# Designing a minibinder for a DUF2262 domain-containing protein

The target is a DUF2262 domain-containing protein from Chitinophaga lutea.

Target sequence: MQIINKQMDGQVLKGEVLLPGRAQVIQVAFEPDEEIQAPDDEFYAYLISRAAAFVASLSPEAEMAVKEQVSAEITDAAYSQDDEAPIGDAYAQLRDDLQLQQISFFPDDMVWTYSAGTIFAGNIISVQIGYDLEIIEVMVLD

Starting binder: SEEEYLEFRVRFAKKLVEKLQGYMSDEKFDKLMSLLDAAETDEEKNRVLRLLRDFIRENPSALADFRRDRRNQ

A model of the two together, with the target as the first chain:
Amino acid sequence: MQIINKQMDGQVLKGEVLLPGRAQVIQVAFEPDEEIQAPDDEFYAYLISRAAAFVASLSPEAEMAVKEQVSAEITDAAYSQDDEAPIGDAYAQLRDDLQLQQISFFPDDMVWTYSAGTIFAGNIISVQIGYDLEIIEVMVLD
Amino acid sequence: SEEEYLEFRVRFAKKLVEKLQGYMSDEKFDKLMSLLDAAETDEEKNRVLRLLRDFIRENPSALADFRRDRRNQ
Repeated sequence: MQIINKQMDGQVLKGEVLLPGRAQVIQVAFEPDEEIQAPDDEFYAYLISRAAAFVASLSPEAEMAVKEQVSAEITDAAYSQDDEAPIGDAYAQLRDDLQLQQISFFPDDMVWTYSAGTIFAGNIISVQIGYDLEIIEVMVLD
Repeated sequence: SEEEYLEFRVRFAKKLVEKLQGYMSDEKFDKLMSLLDAAETDEEKNRVLRLLRDFIRENPSALADFRRDRRNQ
């Protein structure tokens, strides 16, 4: 895995990576969780190694499956307790509106950051997700 | 439509605030939920969404605690 434009920003190692099947790089970050108070070079080397193994196995089909599940979780959360149907074809509209911007790698999970410029303009969709691609939590942040 | 998108965002925000109940004061939770339930105009909806944004920005430890607890389940 080639990481371009590596820069340390505080305790966050930032860079850019080209995912399989993409023409443009995405932003990546390598971060300690709260339990790591003094991350050293071995910590970042471990995290980069884990991220490299993950990226090597990540397919465009798996990325689309994550987008579909993120759209479903957001749409279901918004409409699950009402008899009212979601607006139009909200599942497909949100899925197509989601654009992956960044992956932050932590020791035990990741955070995937999407934009959704039509439906959630001015916000980001933050997806806490395991290395097995199981979604842990979806949030809308600024 | 922009009105429909804003309604969608408010609906999702209600569910997020419910999940964050243990990570804010009871007073803050009650205020946010009351405002989310009462918001009808675009201005009211945008105002409560900004309040939620500001809570998250001002309380980064609450978000970190929430993510840690979710990871350990």

All structures and outcomes here are computed predictions, and real binding may differ.

## F66H

What happens when histidine replaces the binder's Phe66, in helix 4?

Predicted binding improves, and F66H enters the working design. Phenylalanine rests against the target's Glu137 and Met139. Histidine keeps that packing and hydrogen-bonds to Glu137, so a polar ring probably suits this partly charged surface better.

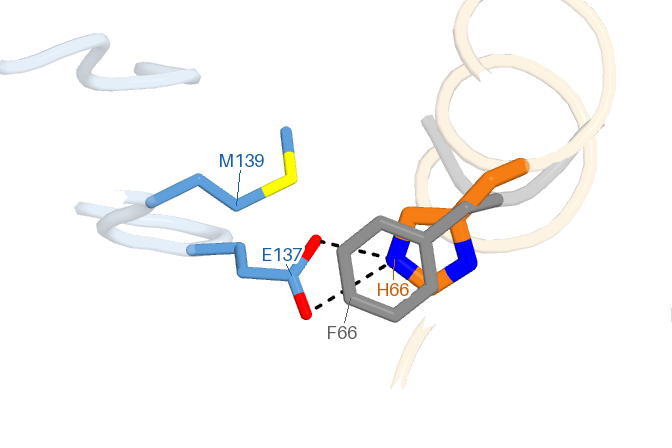
F66H beside the target's Glu137 and Met139, with the old side chain gray, the new one orange and target residues blue. Dashes in these pictures mark polar contacts in a single prediction; a bond that most other predictions lack is treated as absent in the text.

## F12I/K15I

How does the binder fare with isoleucine at positions 12 and 15 of helix 1?

It is predicted to bind far worse. Ile12 retains the target's Ile74, Ala78 and Val140 but loses Ala77 and Phe120, while Ile15 touches Ala77 as lysine does. Poorer packing at 12 may contribute, but the changes are not tested separately.

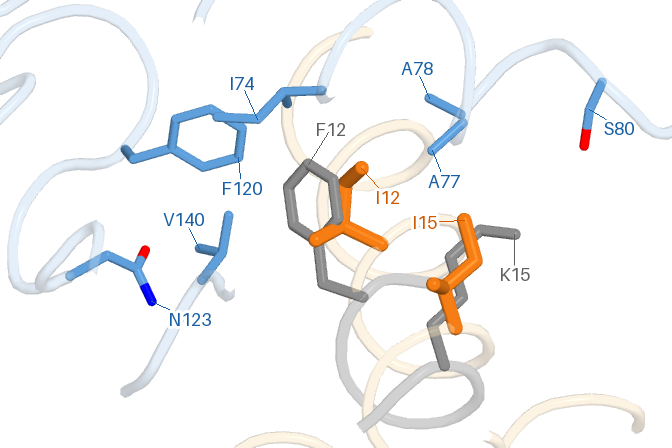
F12I/K15I near the target's Ile74, Ala77, Ala78, Phe120 and Val140.

## R67Y

What does tyrosine do in place of Arg67, in the binder's helix 4?

Predicted binding is greatly reduced. Arginine lies against the target's Val111, Gln128 and Met139, with hydrogen bonds to Ser126 and, through its backbone, Gln128. The variant cannot be placed reliably on the target, so the cause is unclear.

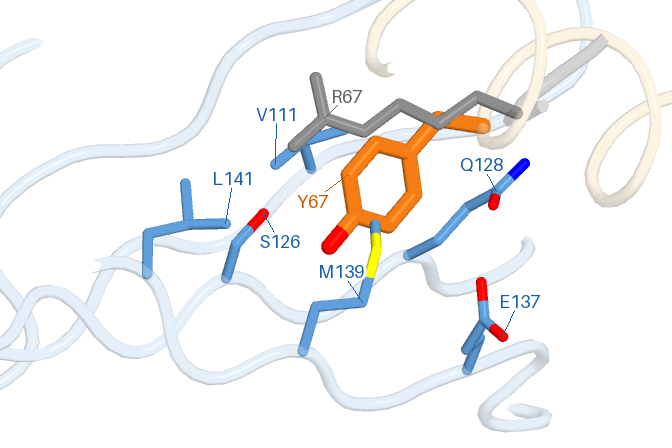
R67Y laid onto the earlier design's pose, near the target's Val111, Ser126, Gln128 and Met139.

## F12W/R71H

What follows from tryptophan at binder position 12 and histidine at 71, in helix 4?

A much weaker binder is expected. Trp12 reaches the target's Met139 but leaves Ala77 and Ala78. His71 swaps arginine's salt bridge with the target's Asp109 for a hydrogen bond. Either change could be responsible.

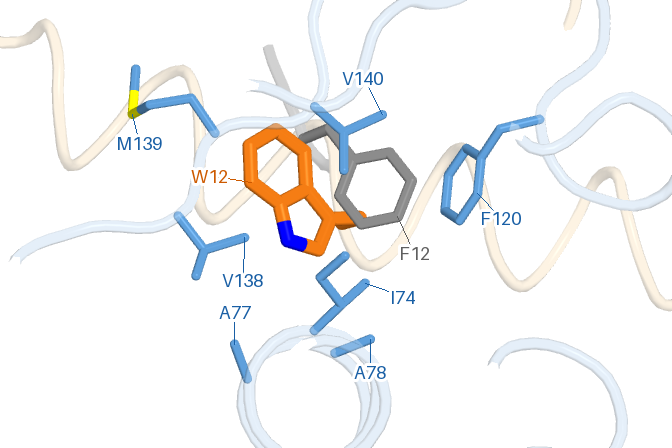
F12W among the target's Ile74, Ala77, Ala78, Phe120, Met139 and Val140.

## R53K

How does lysine compare with Arg53, in the binder's helix 3?

Predicted binding is essentially unchanged, and arginine stays. Its salt bridge to the target's Asp142 disappears, with lysine only grazing that residue, which suggests the bridge contributes little.

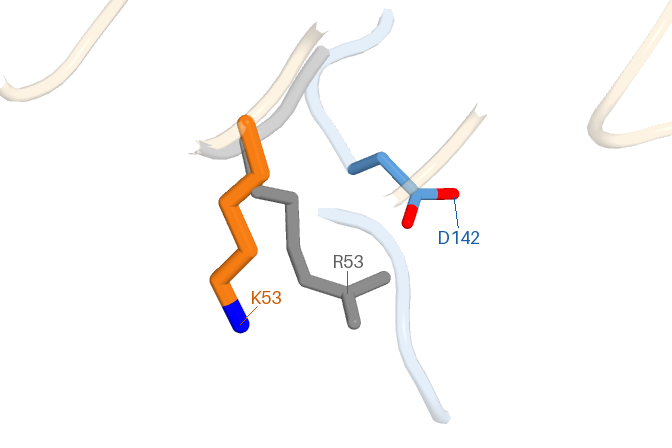
R53K beside the target's Asp142.

## L16Q

What is the effect of glutamine at binder position 16, in helix 1?

The variant is predicted to bind better, so L16Q joins F66H in the working design. Leucine touches the target's Leu141. Glutamine instead lies along Met139 and Val140 and hydrogen-bonds to the Val140 backbone. Its length and polar tip plausibly let it both pack against this strand and bond to it.

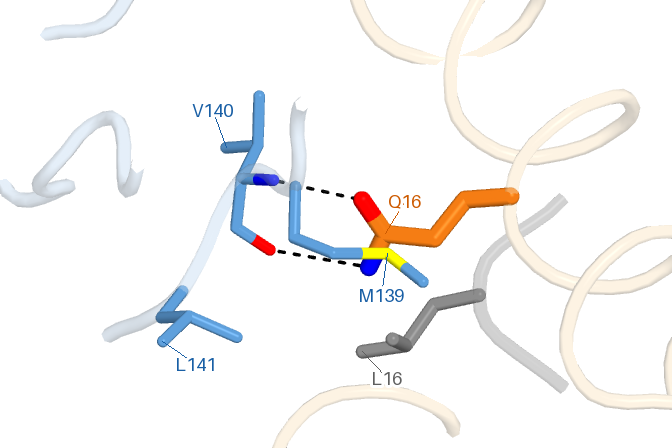
L16Q beside the target's Met139, Val140 and Leu141.

## R9L

What happens if the binder's Arg9, in helix 1, becomes leucine?

Predicted binding falls sharply. Both side chains touch the target's Phe120, so their direct contacts do not explain the result. Elsewhere, the binder's Lys19 and His66 lose touch with the target's Met139, hinting at a wider shift.

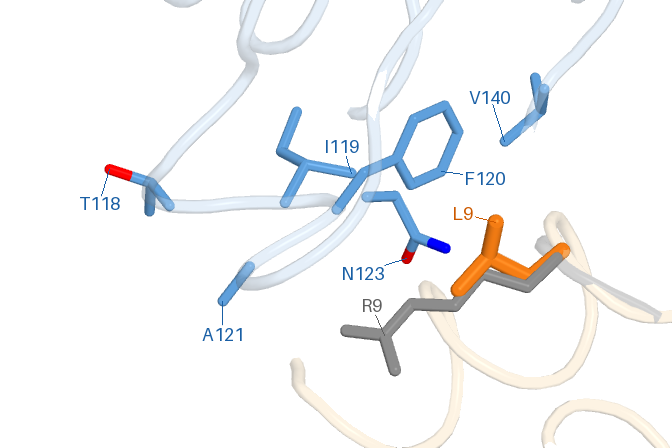
R9L near the target's Ile119, Phe120 and Asn123.

## F8Y/R71Y

How do tyrosines at binder positions 8, in helix 1, and 71 affect the design?

It is expected to be a far weaker binder. Tyr8 keeps phenylalanine's contacts, adds the target's Ile87 and Phe120, and hydrogen-bonds to Thr75. Tyr71 rests against the target's Asp108 and Asp109 without arginine's salt bridge. The pair fares badly despite the added contacts, and neither change can be singled out.

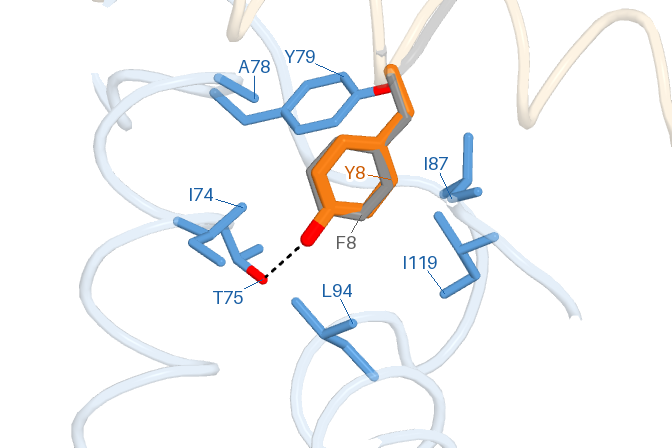
F8Y among the target's Ile74, Thr75, Ala78, Tyr79, Ile87 and Ile119.

## R71E

What does reversing the charge at binder position 71 do?

Predicted binding is reduced. Arginine pairs with the target's Asp109, whereas glutamate brings a negative charge close to Asp33, Asp108 and Asp109. Repulsion from these acidic loops is a likely cause.

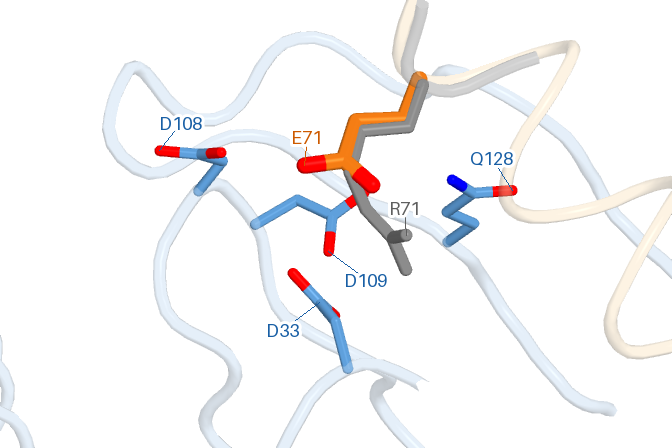
R71E near the target's Asp33, Asp108 and Asp109.

## Q16T

How does threonine compare with the binder's Gln16?

The variant is predicted to bind much worse. Threonine still touches the target's Met139 and hydrogen-bonds to the Val140 backbone, but no longer packs against Val140. The bond alone seems insufficient, and a short, branched side chain may fit less well here, as well as being less suited to a helix.

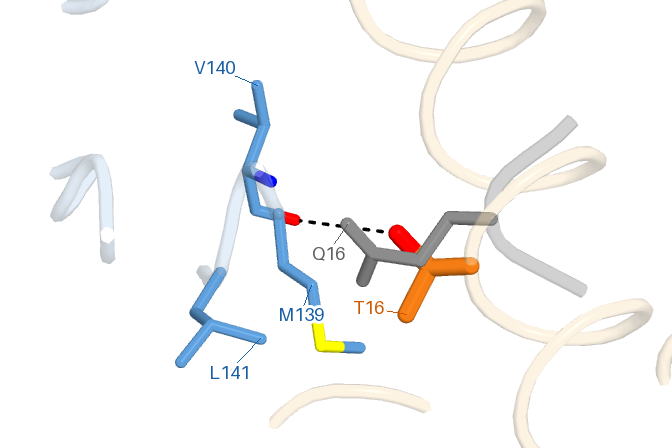
Q16T beside the target's Met139, Val140 and Leu141.

## F8S

What results from serine in place of the binder's Phe8?

A large drop in binding is predicted. Phenylalanine sits among the target's Ile74, Thr75, Ala78, Tyr79 and Ile119, while serine merely brushes Ala78. The binder's Tyr5 also leaves the target's Thr118 and Ile119. A small polar residue probably suits this largely hydrophobic patch poorly.

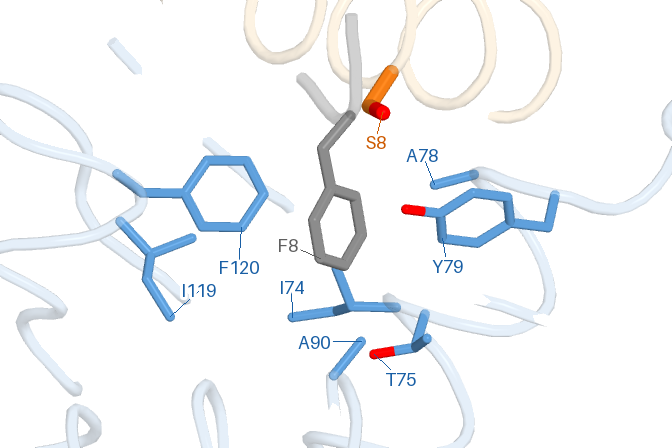
F8S near the target's Ile74, Thr75, Ala78, Tyr79 and Ile119.

## F8L/R53D

What happens with leucine at binder position 8 and aspartate at 53?

A stronger binder is expected, and both changes enter the working design. Of phenylalanine's partners, Leu8 keeps only the target's Tyr79. Asp53 hydrogen-bonds to the target's Asn123, but replaces the salt bridge to Asp142 with a close approach of like charges. The new bond may help, though the contacts do not readily explain the gain and neither change is tested alone.

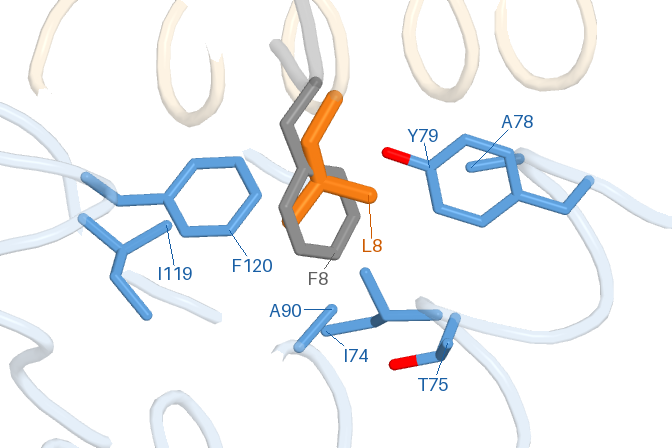
F8L near the target's Ile74, Ala78, Tyr79 and Ile119.

## R71E on the updated design

What does glutamate at binder position 71 do now that F8L/R53D is present?

Again the variant is predicted to bind worse. Arg71 here forms salt bridges with the target's Glu34 and Asp109. Glutamate loses them and sits near Asp33, Asp108 and Asp109, which supports the inference of repulsion.

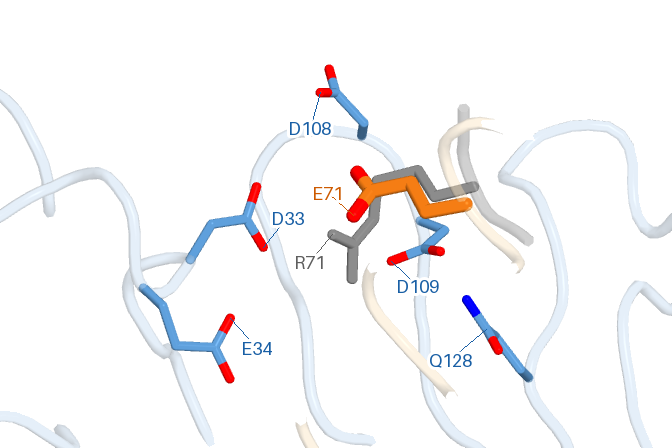
R71E near the target's Asp33, Glu34, Asp108 and Asp109.

## A64I

How does the design respond to isoleucine at binder position 64, in helix 4?

Predicted binding stays about the same, and alanine is retained. Alanine hardly reaches the target's Glu34, while isoleucine rests against it. Hydrophobic bulk beside a charged loop residue apparently offers little.

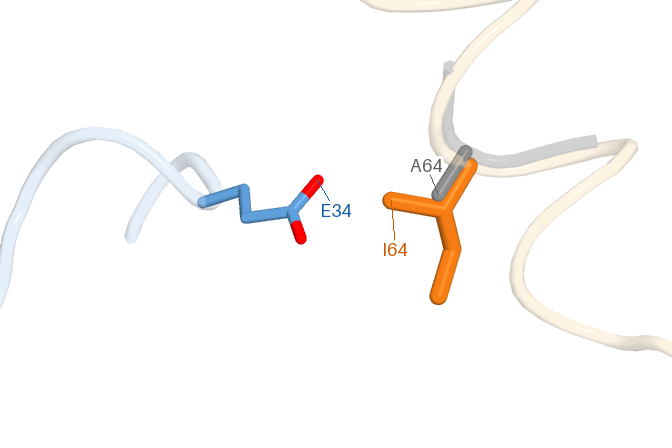
A64I beside the target's Glu34.

## Q16V/H66Q

What comes of valine at binder position 16 with glutamine at 66?

Predicted binding is far weaker. In the working design, Gln16 hydrogen-bonds to the target's Val140 backbone and His66 to Glu137. Valine's side chain cannot make such a bond, but the variant's placement is too uncertain to show which change matters.

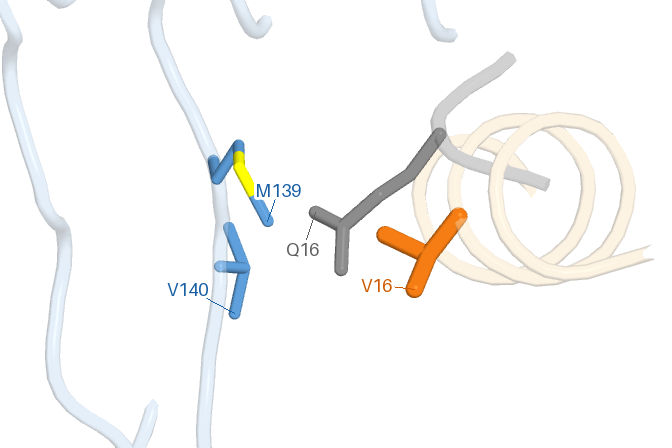
Q16V beside the target's Met139 and Val140.

## R67Y on the updated design

What does tyrosine at binder position 67 do now that L16Q and F8L/R53D are present?

Predicted binding is about level, and Arg67 stays. Tyrosine preserves arginine's packing against the target's Val111 and Gln128 and its hydrogen bonds to Ser126 and Gln128. It also reaches Glu137, Met139 and the Ser126 backbone. Given the earlier trial, tolerance for tyrosine seems to depend on the rest of the binder.

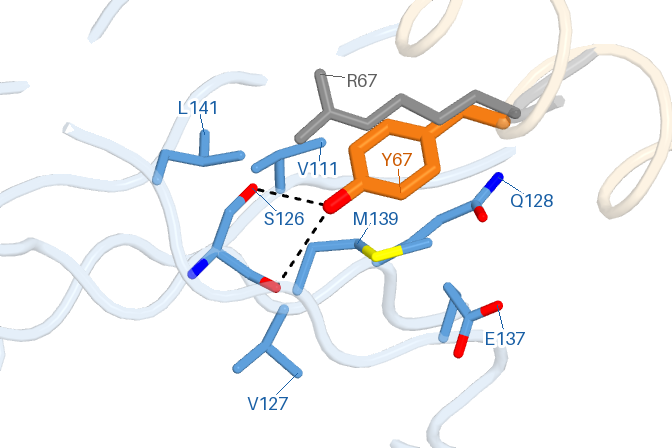
R67Y among the target's Val111, Ser126, Gln128, Glu137 and Met139.

## R9N/R71Y

How does the binder fare with asparagine at position 9 and tyrosine at 71?

It is predicted to bind much worse. Asn9 still touches the target's Phe120, but trades arginine's hydrogen bond to Asn123 for one to the Ile119 backbone. Tyr71 gives up the salt bridges to the target's Glu34 and Asp109. Either change could account for the loss.

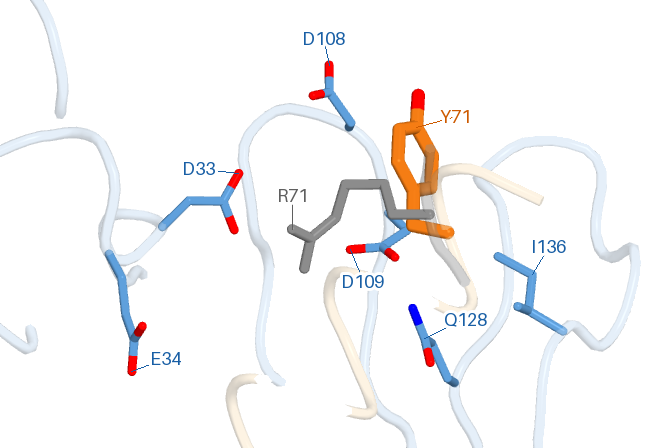
R71Y near the target's Glu34, Asp108 and Asp109.

## The final design

The best design carries F8L/L16Q/R53D/F66H. It is predicted to bind far better than the starting design, with a confidently modelled interface.

Final binder: SEEEYLELRVRFAKKQVEKLQGYMSDEKFDKLMSLLDAAETDEEKNRVLRLLDDFIRENPSALADHRRDRRNQ

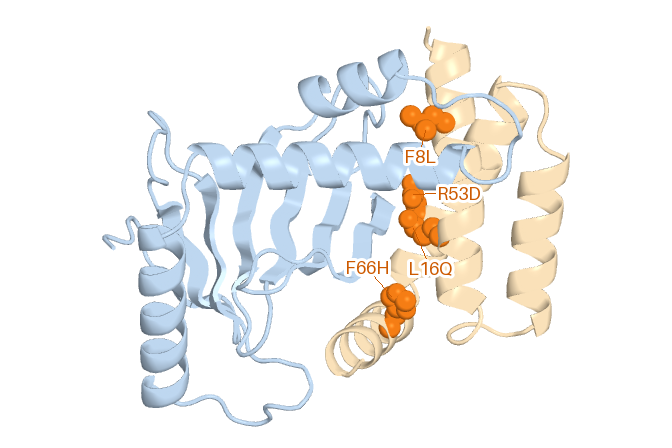
The whole final complex, with the target pale blue, the binder pale orange and side chains that differ from the start as orange spheres.

## What this target wants from a binder

Binder helices 1 and 4 carry most of the modelled interface. Along the target strand from Glu137 to Leu141, the predictions favor side chains that both pack and hydrogen-bond: glutamine at binder position 16 and histidine at 66.

In helix 1, they favor a hydrophobic residue at 8, either phenylalanine or leucine paired with Asp53, and arginine at 9. Phe12, against the target's Ile74, Ala77, Val138 and Val140, looks worth keeping, although it is only replaced alongside other changes.

In helix 4, the predictions favor arginine at 71, facing the target's acidic loops. Arginine is also the safer choice at 67, where it bonds to the target's Ser126 and Gln128. Position 53 appears not to need its salt bridge, and extra bulk at 64 brings no predicted gain.

The predictions argue against serine at 8, leucine at 9, threonine at 16 and a negative charge at 71.